User: How can a nanobody grip a mostly helical surface where aromatic and other greasy side chains lie among charged ones? The target is a DUF2019 domain-containing protein from Archangiaceae.

Target: MKKARLKTLSTENLIEEFRTLSSEHIRAIREGPLGHANRKYETLVAIRGELRERGSEAKHQLLELLTAPDLGTRFWAASSILTFAPHAGERERAEQVLTELAQTQKNSLGFKASMVLEQWKAGTFNPP

Starting nanobody: EVQLVESGGGLVQPGGSLRLSCAASGFTFSDYWMSWVRQAPGKGLEWIGRINTGGSTLYNPSLKSLVTISRDNSKNTLYLQMNSLRAEDTATYYCARDGKNNPLIMYWGQGTTVTVSS

Modelled complex:
Amino acid sequence: MKKARLKTLSTENLIEEFRTLSSEHIRAIREGPLGHANRKYETLVAIRGELRERGSEAKHQLLELLTAPDLGTRFWAASSILTFAPHAGERERAEQVLTELAQTQKNSLGFKASMVLEQWKAGTFNPP
Amino acid sequence: EVQLVESGGGLVQPGGSLRLSCAASGFTFSDYWMSWVRQAPGKGLEWIGRINTGGSTLYNPSLKSLVTISRDNSKNTLYLQMNSLRAEDTATYYCARDGKNNPLIMYWGQGTTVTVSS
Repeated sequence: MKKARLKTLSTENLIEEFRTLSSEHIRAIREGPLGHANRKYETLVAIRGELRERGSEAKHQLLELLTAPDLGTRFWAASSILTFAPHAGERERAEQVLTELAQTQKNSLGFKASMVLEQWKAGTFNPP
Repeated sequence: EVQLVESGGGLVQPGGSLRLSCAASGFTFSDYWMSWVRQAPGKGLEWIGRINTGGSTLYNPSLKSLVTISRDNSKNTLYLQMNSLRAEDTATYYCARDGKNNPLIMYWGQGTTVTVSS
């Protein structure tokens, strides 16, 4: 999705795209081809950047995805919220989601959640 | 465009050794942490280990004695040395770009297949 098009979309539409793509990204990791996963990653990063520019209302809508039924969506929401200057309660919710994924998922999703937590605790987590 | 291309896979006998390579392009390789992961048939992805920008490694404890990760920043190449291979090491092996200081990453190569067969 081109960056210029992202600016024309409502926050609600960006959140829905984020939810859909995060689910699809995890499915691509499990089923392949992994090239599709890479492209979905790039689009998710672009959407996250636009949501970050929109301020606290976008953050609040993204927070709602922390309880999504899809674990890929939970991961993407939690790791993204950490980059939105979260208040202590918001940070704790995101950390809890990542901790639960790291503890329960014996696959690359759990591994990535544990890496995010490691970098976050070290003060070095700063993704685009 | 970020590209990661794995090579060096193939058929190997139990007890054998194999060195995999990952050629990186489209980014400043020396700025990023890099990882190896693998996927056995019908299984999810298993993390093997990572190497940071300074060359320090951290390994999956269950694989630590079997693998060595290294990098050559002048050649934009990541390496995985595997020794004493077993049938359960049969998998597709992927390199992944981890982070520049701390980025969360989801970039993977297309993989290279290792078959360990008696």

Advisor: It has to cover the greasy patches while leaving polar groups either a partner or access to water. The structures and outcomes here are all computed, so experiments might tell a different story. Numbering runs sequentially along each chain, without an antibody scheme. The starting binder makes contact mainly through its CDR3 loop and framework.

User: Binder Asn101 grazes target Thr124, and binder Pro103 grazes target Gln119. Is Asn101Gln with Pro103Leu likely to strengthen binding?

Advisor: No, the prediction is roughly neutral, so the start remains the working design. Gln101 still only brushes target Thr124, while Leu103 rests against target Met115. That greasy contact apparently brings little net benefit.

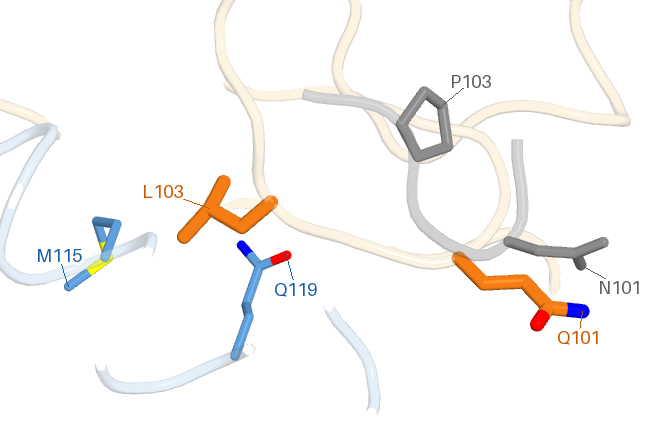
Pro103Leu and Asn101Gln near target Met115 and Gln119, with old side chains gray, new ones orange and target residues blue. Each close-up shows one of several predicted models, with close polar atoms joined by dashes; a bond that most other predictions lack is treated as absent in the text.

User: Binder Leu104 lies against target Val116 and Phe125. Binder Tyr107 touches target Asn38, Tyr41 and Glu42, hydrogen bonding to the last. How does Leu104Arg with Tyr107Ala alter recognition?

Advisor: Predicted recognition worsens, and no reliable pose emerges. Arginine brings charge to a greasy patch, and alanine removes a ring and its hydrogen bond; either could be responsible.

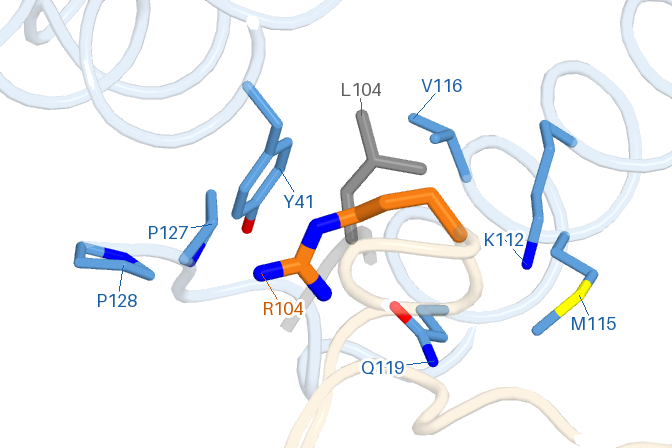
Leu104Arg overlaid on the earlier pose, near target Tyr41, Lys112 and Val116.

User: The next trial combines Asn101Lys, Asn102Ile and Met106Phe. Binder Asn102 touches target Gln119, Phe125 and Asn126, bonding to the Asn126 backbone, while binder Met106 meets target His25, Tyr41 and Lys112. Would this bind weaker than the working design, or stronger?

Advisor: Weaker, the prediction says, with no dependable placement. Isoleucine cannot make asparagine's side-chain hydrogen bond, and phenylalanine may fit less easily than flexible methionine.

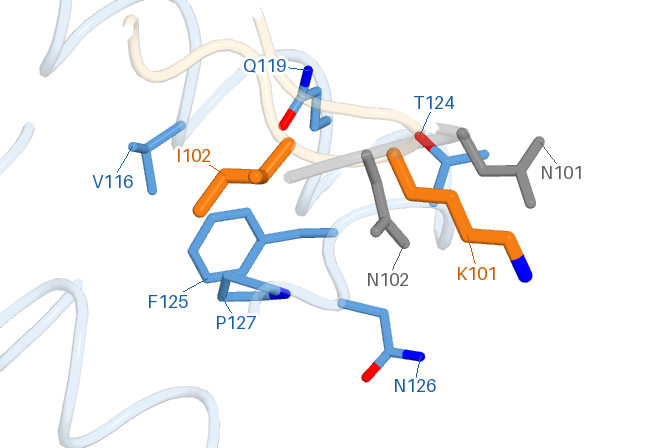
Asn102Ile and Asn101Lys overlaid on the earlier pose, near target Thr124, Phe125 and Asn126.

User: Binder Ser35, in CDR1, has no steady target contact, unlike Tyr107 with its bond to target Glu42. What's the likely effect of Ser35Asp with Tyr107Val?

Advisor: A predicted loss in binding, with the pose uncertain. Valine lacks tyrosine's reach and hydroxyl, though the new aspartate might also disturb the nanobody itself.

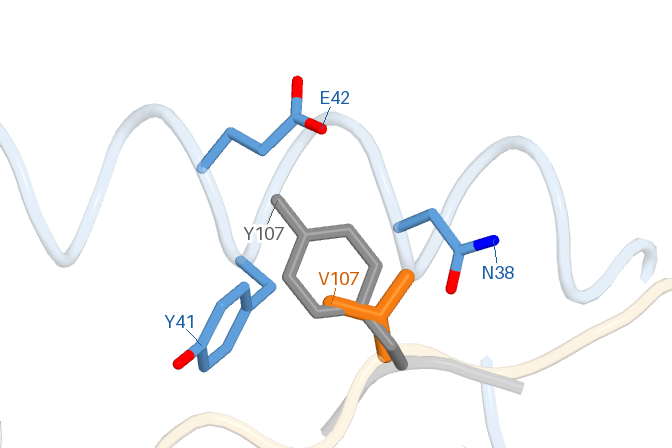
Tyr107Val beside target Asn38, Tyr41 and Glu42.

User: Binder Asn102 bonds to target Asn126, and binder Met106 leans on target Lys112. Is Asn102Asp with Met106Lys bad news for binding?

Advisor: Yes, modelled binding suffers, and no trustworthy pose appears. A lysine near target Lys112 may be repelled, but this trial cannot separate that from the aspartate's effect.

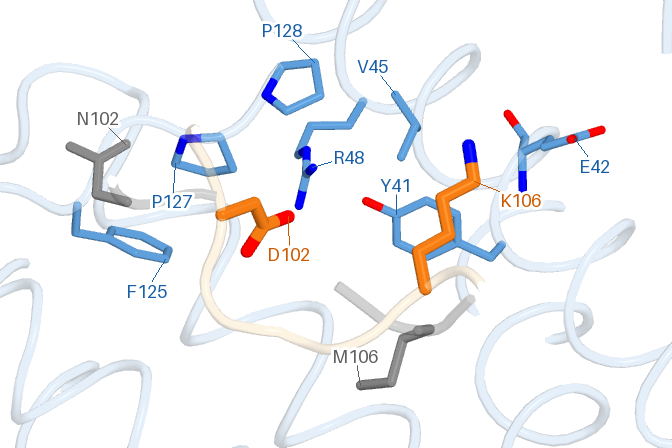
Asn102Asp and Met106Lys overlaid on the earlier pose, near target Tyr41, Glu42 and Phe125.

User: Could Asn102Tyr with Tyr107Gln, replacing the binder side chains that bond to target Asn126 and Glu42, weaken the interaction?

Advisor: Yes, it is expected to. The new contacts are uncertain, but disturbing both hydrogen bonds may leave CDR3 poorly anchored.

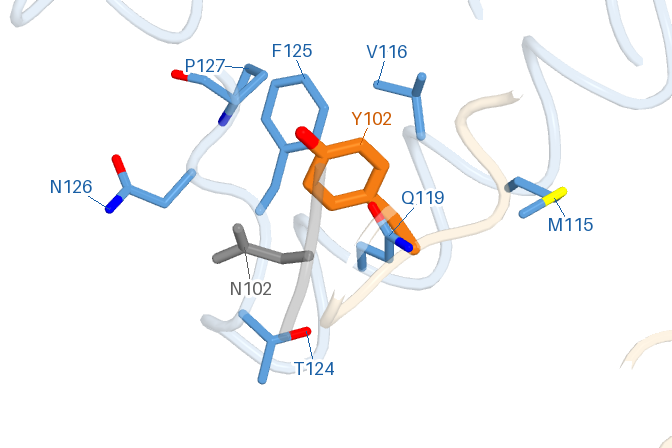
Asn102Tyr overlaid on the earlier pose, near target Gln119, Phe125 and Asn126.

User: Binder Arg50, in CDR2, has no lasting contact, while Asn101 and Asn102 face the target's tail. Are Arg50Tyr, Asn101Val and Asn102Leu together likely to strengthen binding?

Advisor: No, they are predicted to weaken it, leaving no convincing pose. Valine and leucine side chains cannot hydrogen bond to the tail's backbone, which may contribute.

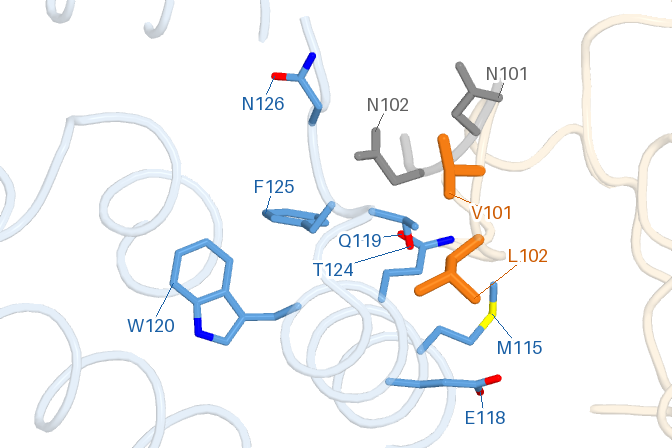
Asn102Leu and Asn101Val overlaid on the earlier pose, near target Gln119, Thr124 and Asn126.

User: Binder Asp98 and Pro103 skim target Met115 and Gln119 respectively, and binder Tyr107 rests on target Tyr41. How do Asp98Phe, Pro103Ser and Tyr107Ser alter recognition?

Advisor: Computed recognition worsens, and the placement is unresolved. Losing proline may loosen the loop, and serine cannot cover what tyrosine does. The working design is still the starting sequence.

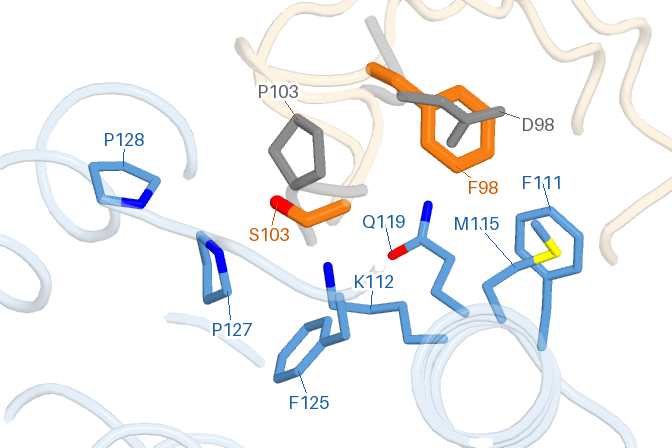
Pro103Ser and Asp98Phe near target Phe111, Met115 and Gln119.

User: Binder Trp33, in CDR1, lightly touches target Gln119, and binder Leu104 sits against target Val116 and Phe125. Would Trp33Asn with Leu104Tyr bind weaker or stronger?

Advisor: Weaker, by prediction, with no clear pose. Tyrosine may be too large or polar for leucine's place, though losing the tryptophan could also matter.

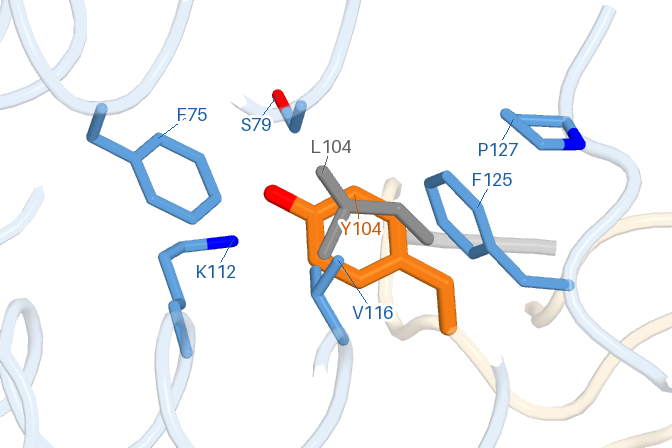
Leu104Tyr near target Phe75, Val116 and Phe125.

User: Binder Ile105 makes a backbone hydrogen bond to target Lys112, while binder Asn101 and Asn102 meet target Thr124 and Asn126. What's the likely effect of Asn101Thr, Asn102Asp and Ile105Lys?

Advisor: A large predicted gain in binding, and this becomes the working design. The pose shifts. Thr101 now holds target Asn126, with one hydrogen bond between backbones and another from its side chain. Asp102 bonds to target Tyr41 and touches Pro127, while Lys105 lies along target Tyr41 and forms a salt bridge with Glu42.

Binder Trp33 also settles against target Met115, Glu118 and Gln119, although binder Leu45, Met106 and Tyr107 lose their packing with target Ser108, Tyr41 and Asn38 respectively. The loop seems to find better polar partners. Asn102Asp also appears in an earlier losing trial, so its value probably depends on its neighbours.

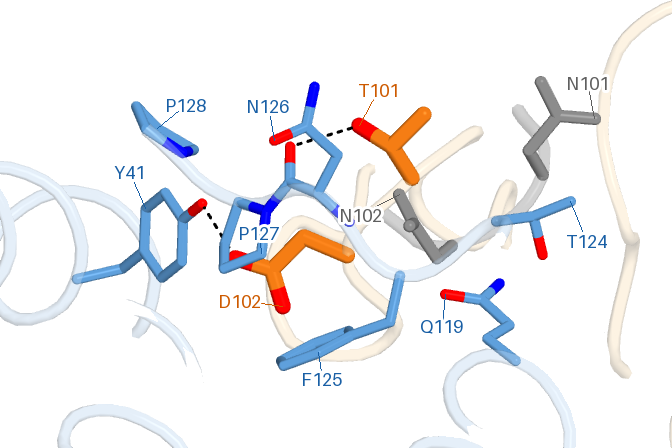
Asn102Asp and Asn101Thr near target Tyr41, Asn126 and Pro127, with the old binder overlaid on the new pose.

User: Binder Asp98 now has a salt bridge with target Lys112, and binder Thr101 holds target Asn126. Could Asp98Leu with Thr101Gly weaken the interaction?

Advisor: Unlikely; it is predicted to strengthen it, and both changes are carried forward. Leu98 trades the salt bridge for contact with target Met115, and Gly101 keeps only the bond between backbones. Binder Gln39, Leu45 and Trp47 also lose some contact. Covering the greasy methionine plausibly outweighs these losses, though neither change is tested alone.

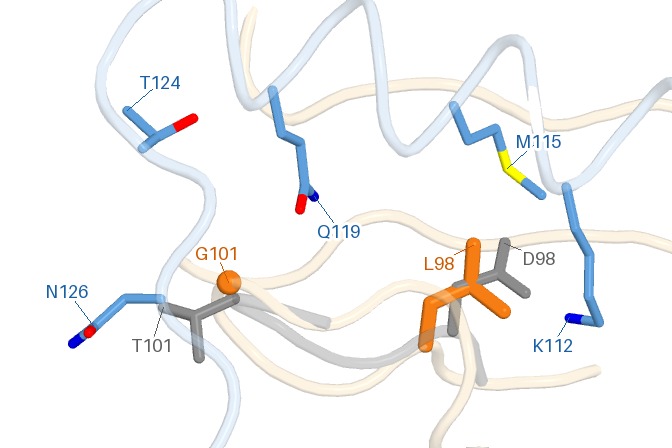
Thr101Gly and Asp98Leu near target Lys112, Met115 and Asn126.

User: With binder Leu98 on target Met115 and binder Gly101 bonded to target Asn126, is Leu98Ile with Gly101Ser likely to strengthen binding?

Advisor: Yes, predicted binding improves, making this the working design. Ile98 stays on Met115, while Ser101 keeps the backbone bond, nestles against Asn126 and adds a side-chain bond to its backbone. Binder Gly99 gains a backbone bond to target Gln119, and binder Leu104 reaches target Lys112. A small hydroxyl and reduced flexibility may together steady the loop.

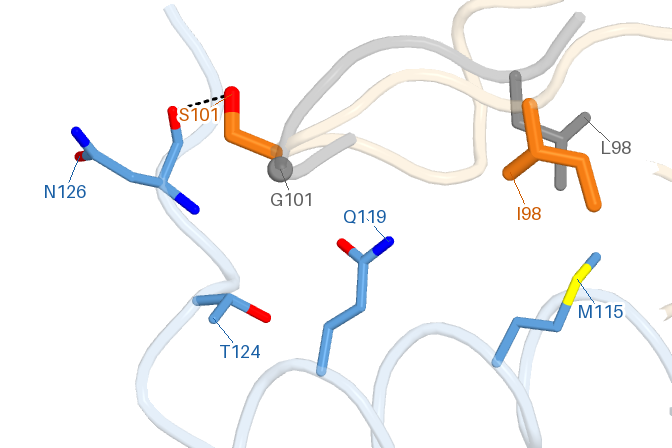
Gly101Ser and Leu98Ile near target Met115, Gln119 and Asn126.

User: Binder Leu58, in CDR2, touches target Phe111, and binder Asp102 engages target Tyr41 and Pro127. How does Leu58Asn with Asp102His alter recognition?

Advisor: Modelled recognition worsens sharply. His102 keeps the Tyr41 bond and adds contacts with target Gln119, Phe125 and Pro128. However, Asn58 lets go of Phe111, and binder Arg50 and Leu104 lose their packing with target Met115 and Lys112. Lost greasy contact or the missing negative charge could explain it.

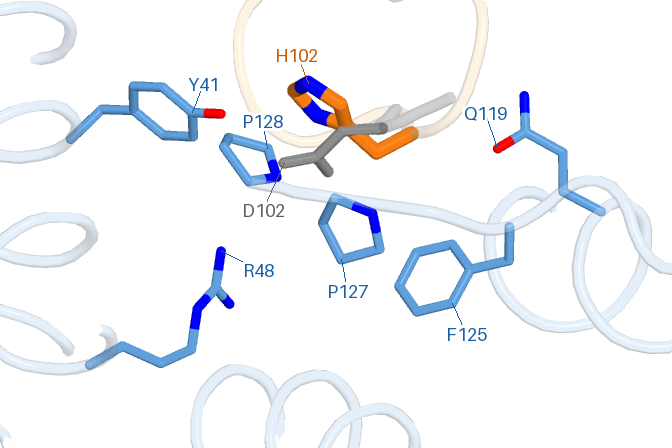
Asp102His near target Tyr41, Phe125 and Pro128.

User: Binder Ser101 and Asp102 bond to target Asn126 and Tyr41 respectively. Would Ser101Leu with Asp102Phe bind weaker or stronger?

Advisor: Much weaker, according to the prediction. Both new residues bond to target Tyr41 through their backbones. Phe102 also bonds to target Arg48 and lies among Ser79, Leu82, Thr83, Val116 and Phe125. Position 101 loses Asn126, however, suggesting that burying a ring does not repay releasing the tail.

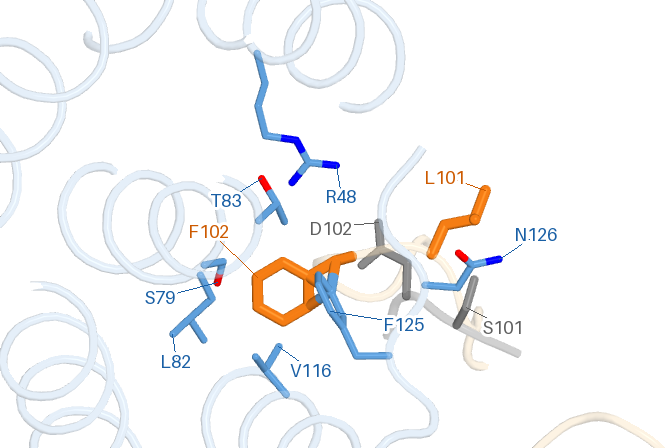
Asp102Phe and Ser101Leu near target Arg48, Ser79, Phe125 and Asn126.

User: Binder Asn52 grazes target Glu118, binder Ile98 covers target Met115, and binder Lys105 pairs with target Glu42. What's the likely effect of Asn52Tyr, Ile98Trp and Lys105Trp?

Advisor: A large loss in predicted binding. Tyr52 finds no steady partner, Trp98 moves to target Phe111, and Trp105 keeps target Tyr41 without the salt bridge. Binder Tyr107 and Trp108 gain contacts while Trp33 and Trp47 lose some. The bulky rings may displace the binder, compounding the lost charge pair.

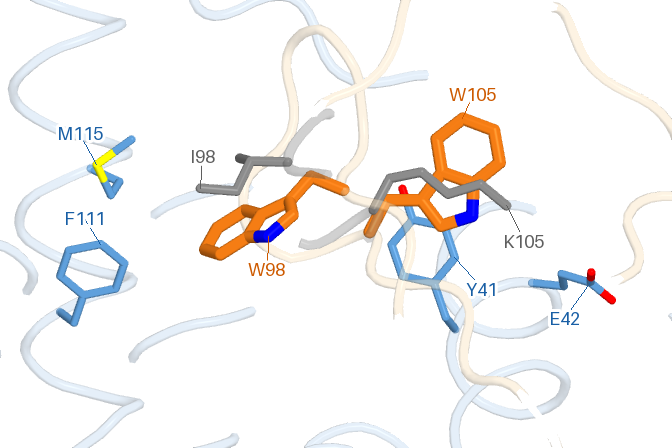
Lys105Trp and Ile98Trp near target Tyr41, Glu42, Phe111 and Met115.

User: Binder Ser101 holds target Asn126, and binder Leu104 now sits among target Tyr41, Phe75, Trp76 and Lys112. Is Ser101Asn with Leu104Trp bad news?

Advisor: Yes, computed binding suffers. Asn101 retains the backbone pairing but turns its side-chain bond to target Thr124. Trp104 adds target His25, Ile26 and Ile29 while losing Trp76, and binder Lys100 gains a backbone bond to target Gln119. The contacts alone do not explain the decline; leucine may simply fit better.

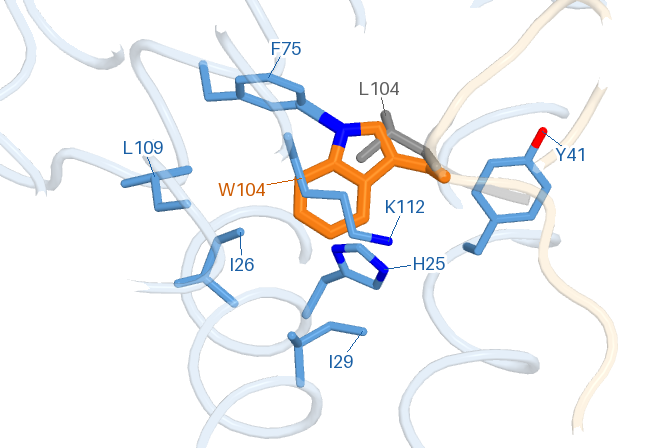
Leu104Trp near target His25, Ile29, Tyr41 and Phe75.

User: Binder Arg50 now touches target Phe111 and Met115 and forms a salt bridge with Glu118. Binder Pro103 meets target Met115, Val116, Gln119 and Phe125, with a backbone bond to Lys112. Could Arg50Ser with Pro103Gln weaken the interaction?

Advisor: Yes, it is predicted to weaken it greatly, and no reliable pose remains. The likely cost is removing both a charge pair and a snug, rigid ring, in unknown shares.

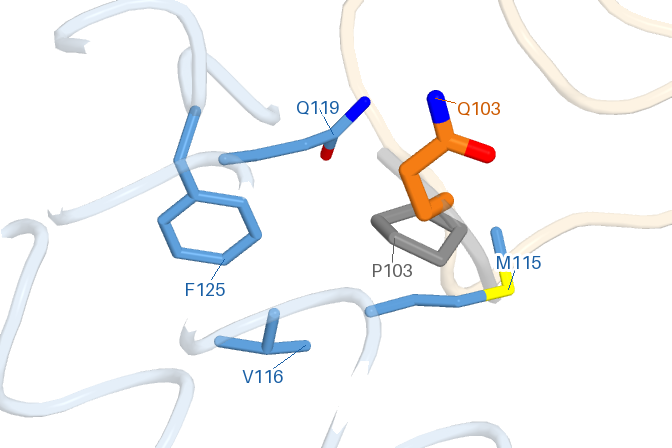
Pro103Gln near target Met115, Val116, Gln119 and Phe125.

User: Which design comes out best overall?

Advisor: The one carrying Asp98Ile, Asn101Ser, Asn102Asp and Ile105Lys. It is predicted to bind far better than the start, with a confidently modelled interface.

Final nanobody: EVQLVESGGGLVQPGGSLRLSCAASGFTFSDYWMSWVRQAPGKGLEWIGRINTGGSTLYNPSLKSLVTISRDNSKNTLYLQMNSLRAEDTATYYCARIGKSDPLKMYWGQGTTVTVSS

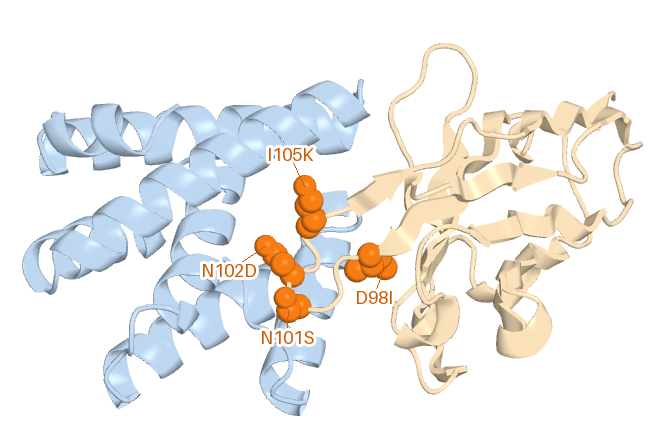
The final complex, with the target pale blue, the binder pale orange and side chains that differ from the start as orange spheres.

User: What does this target want from a binder?

Advisor: The predictions favor a CDR3 with compact greasy residues and well-placed polar ones. Binder Ile98 and Pro103 cover target Met115, and binder Leu104 fits among target Tyr41, Phe75 and Trp76. A small residue at binder position 101 pairs with the backbone of target Asn126, aspartate at 102 bonds to target Tyr41, and lysine at 105 meets target Glu42. Around them, binder Trp33, Trp47, Arg50 and Leu58 cover the target helix bearing Phe111 and Met115, with the arginine pairing with target Glu118. Framework Leu45 and Trp108 rest on target Leu34.

The predictions discourage large rings at binder positions 98, 102, 104 and 105, and giving up Arg50, Leu58 or, at least in the starting pose, Tyr107. These preferences are inferred from grouped changes, but fit and matched polar partners appear to matter more than added bulk.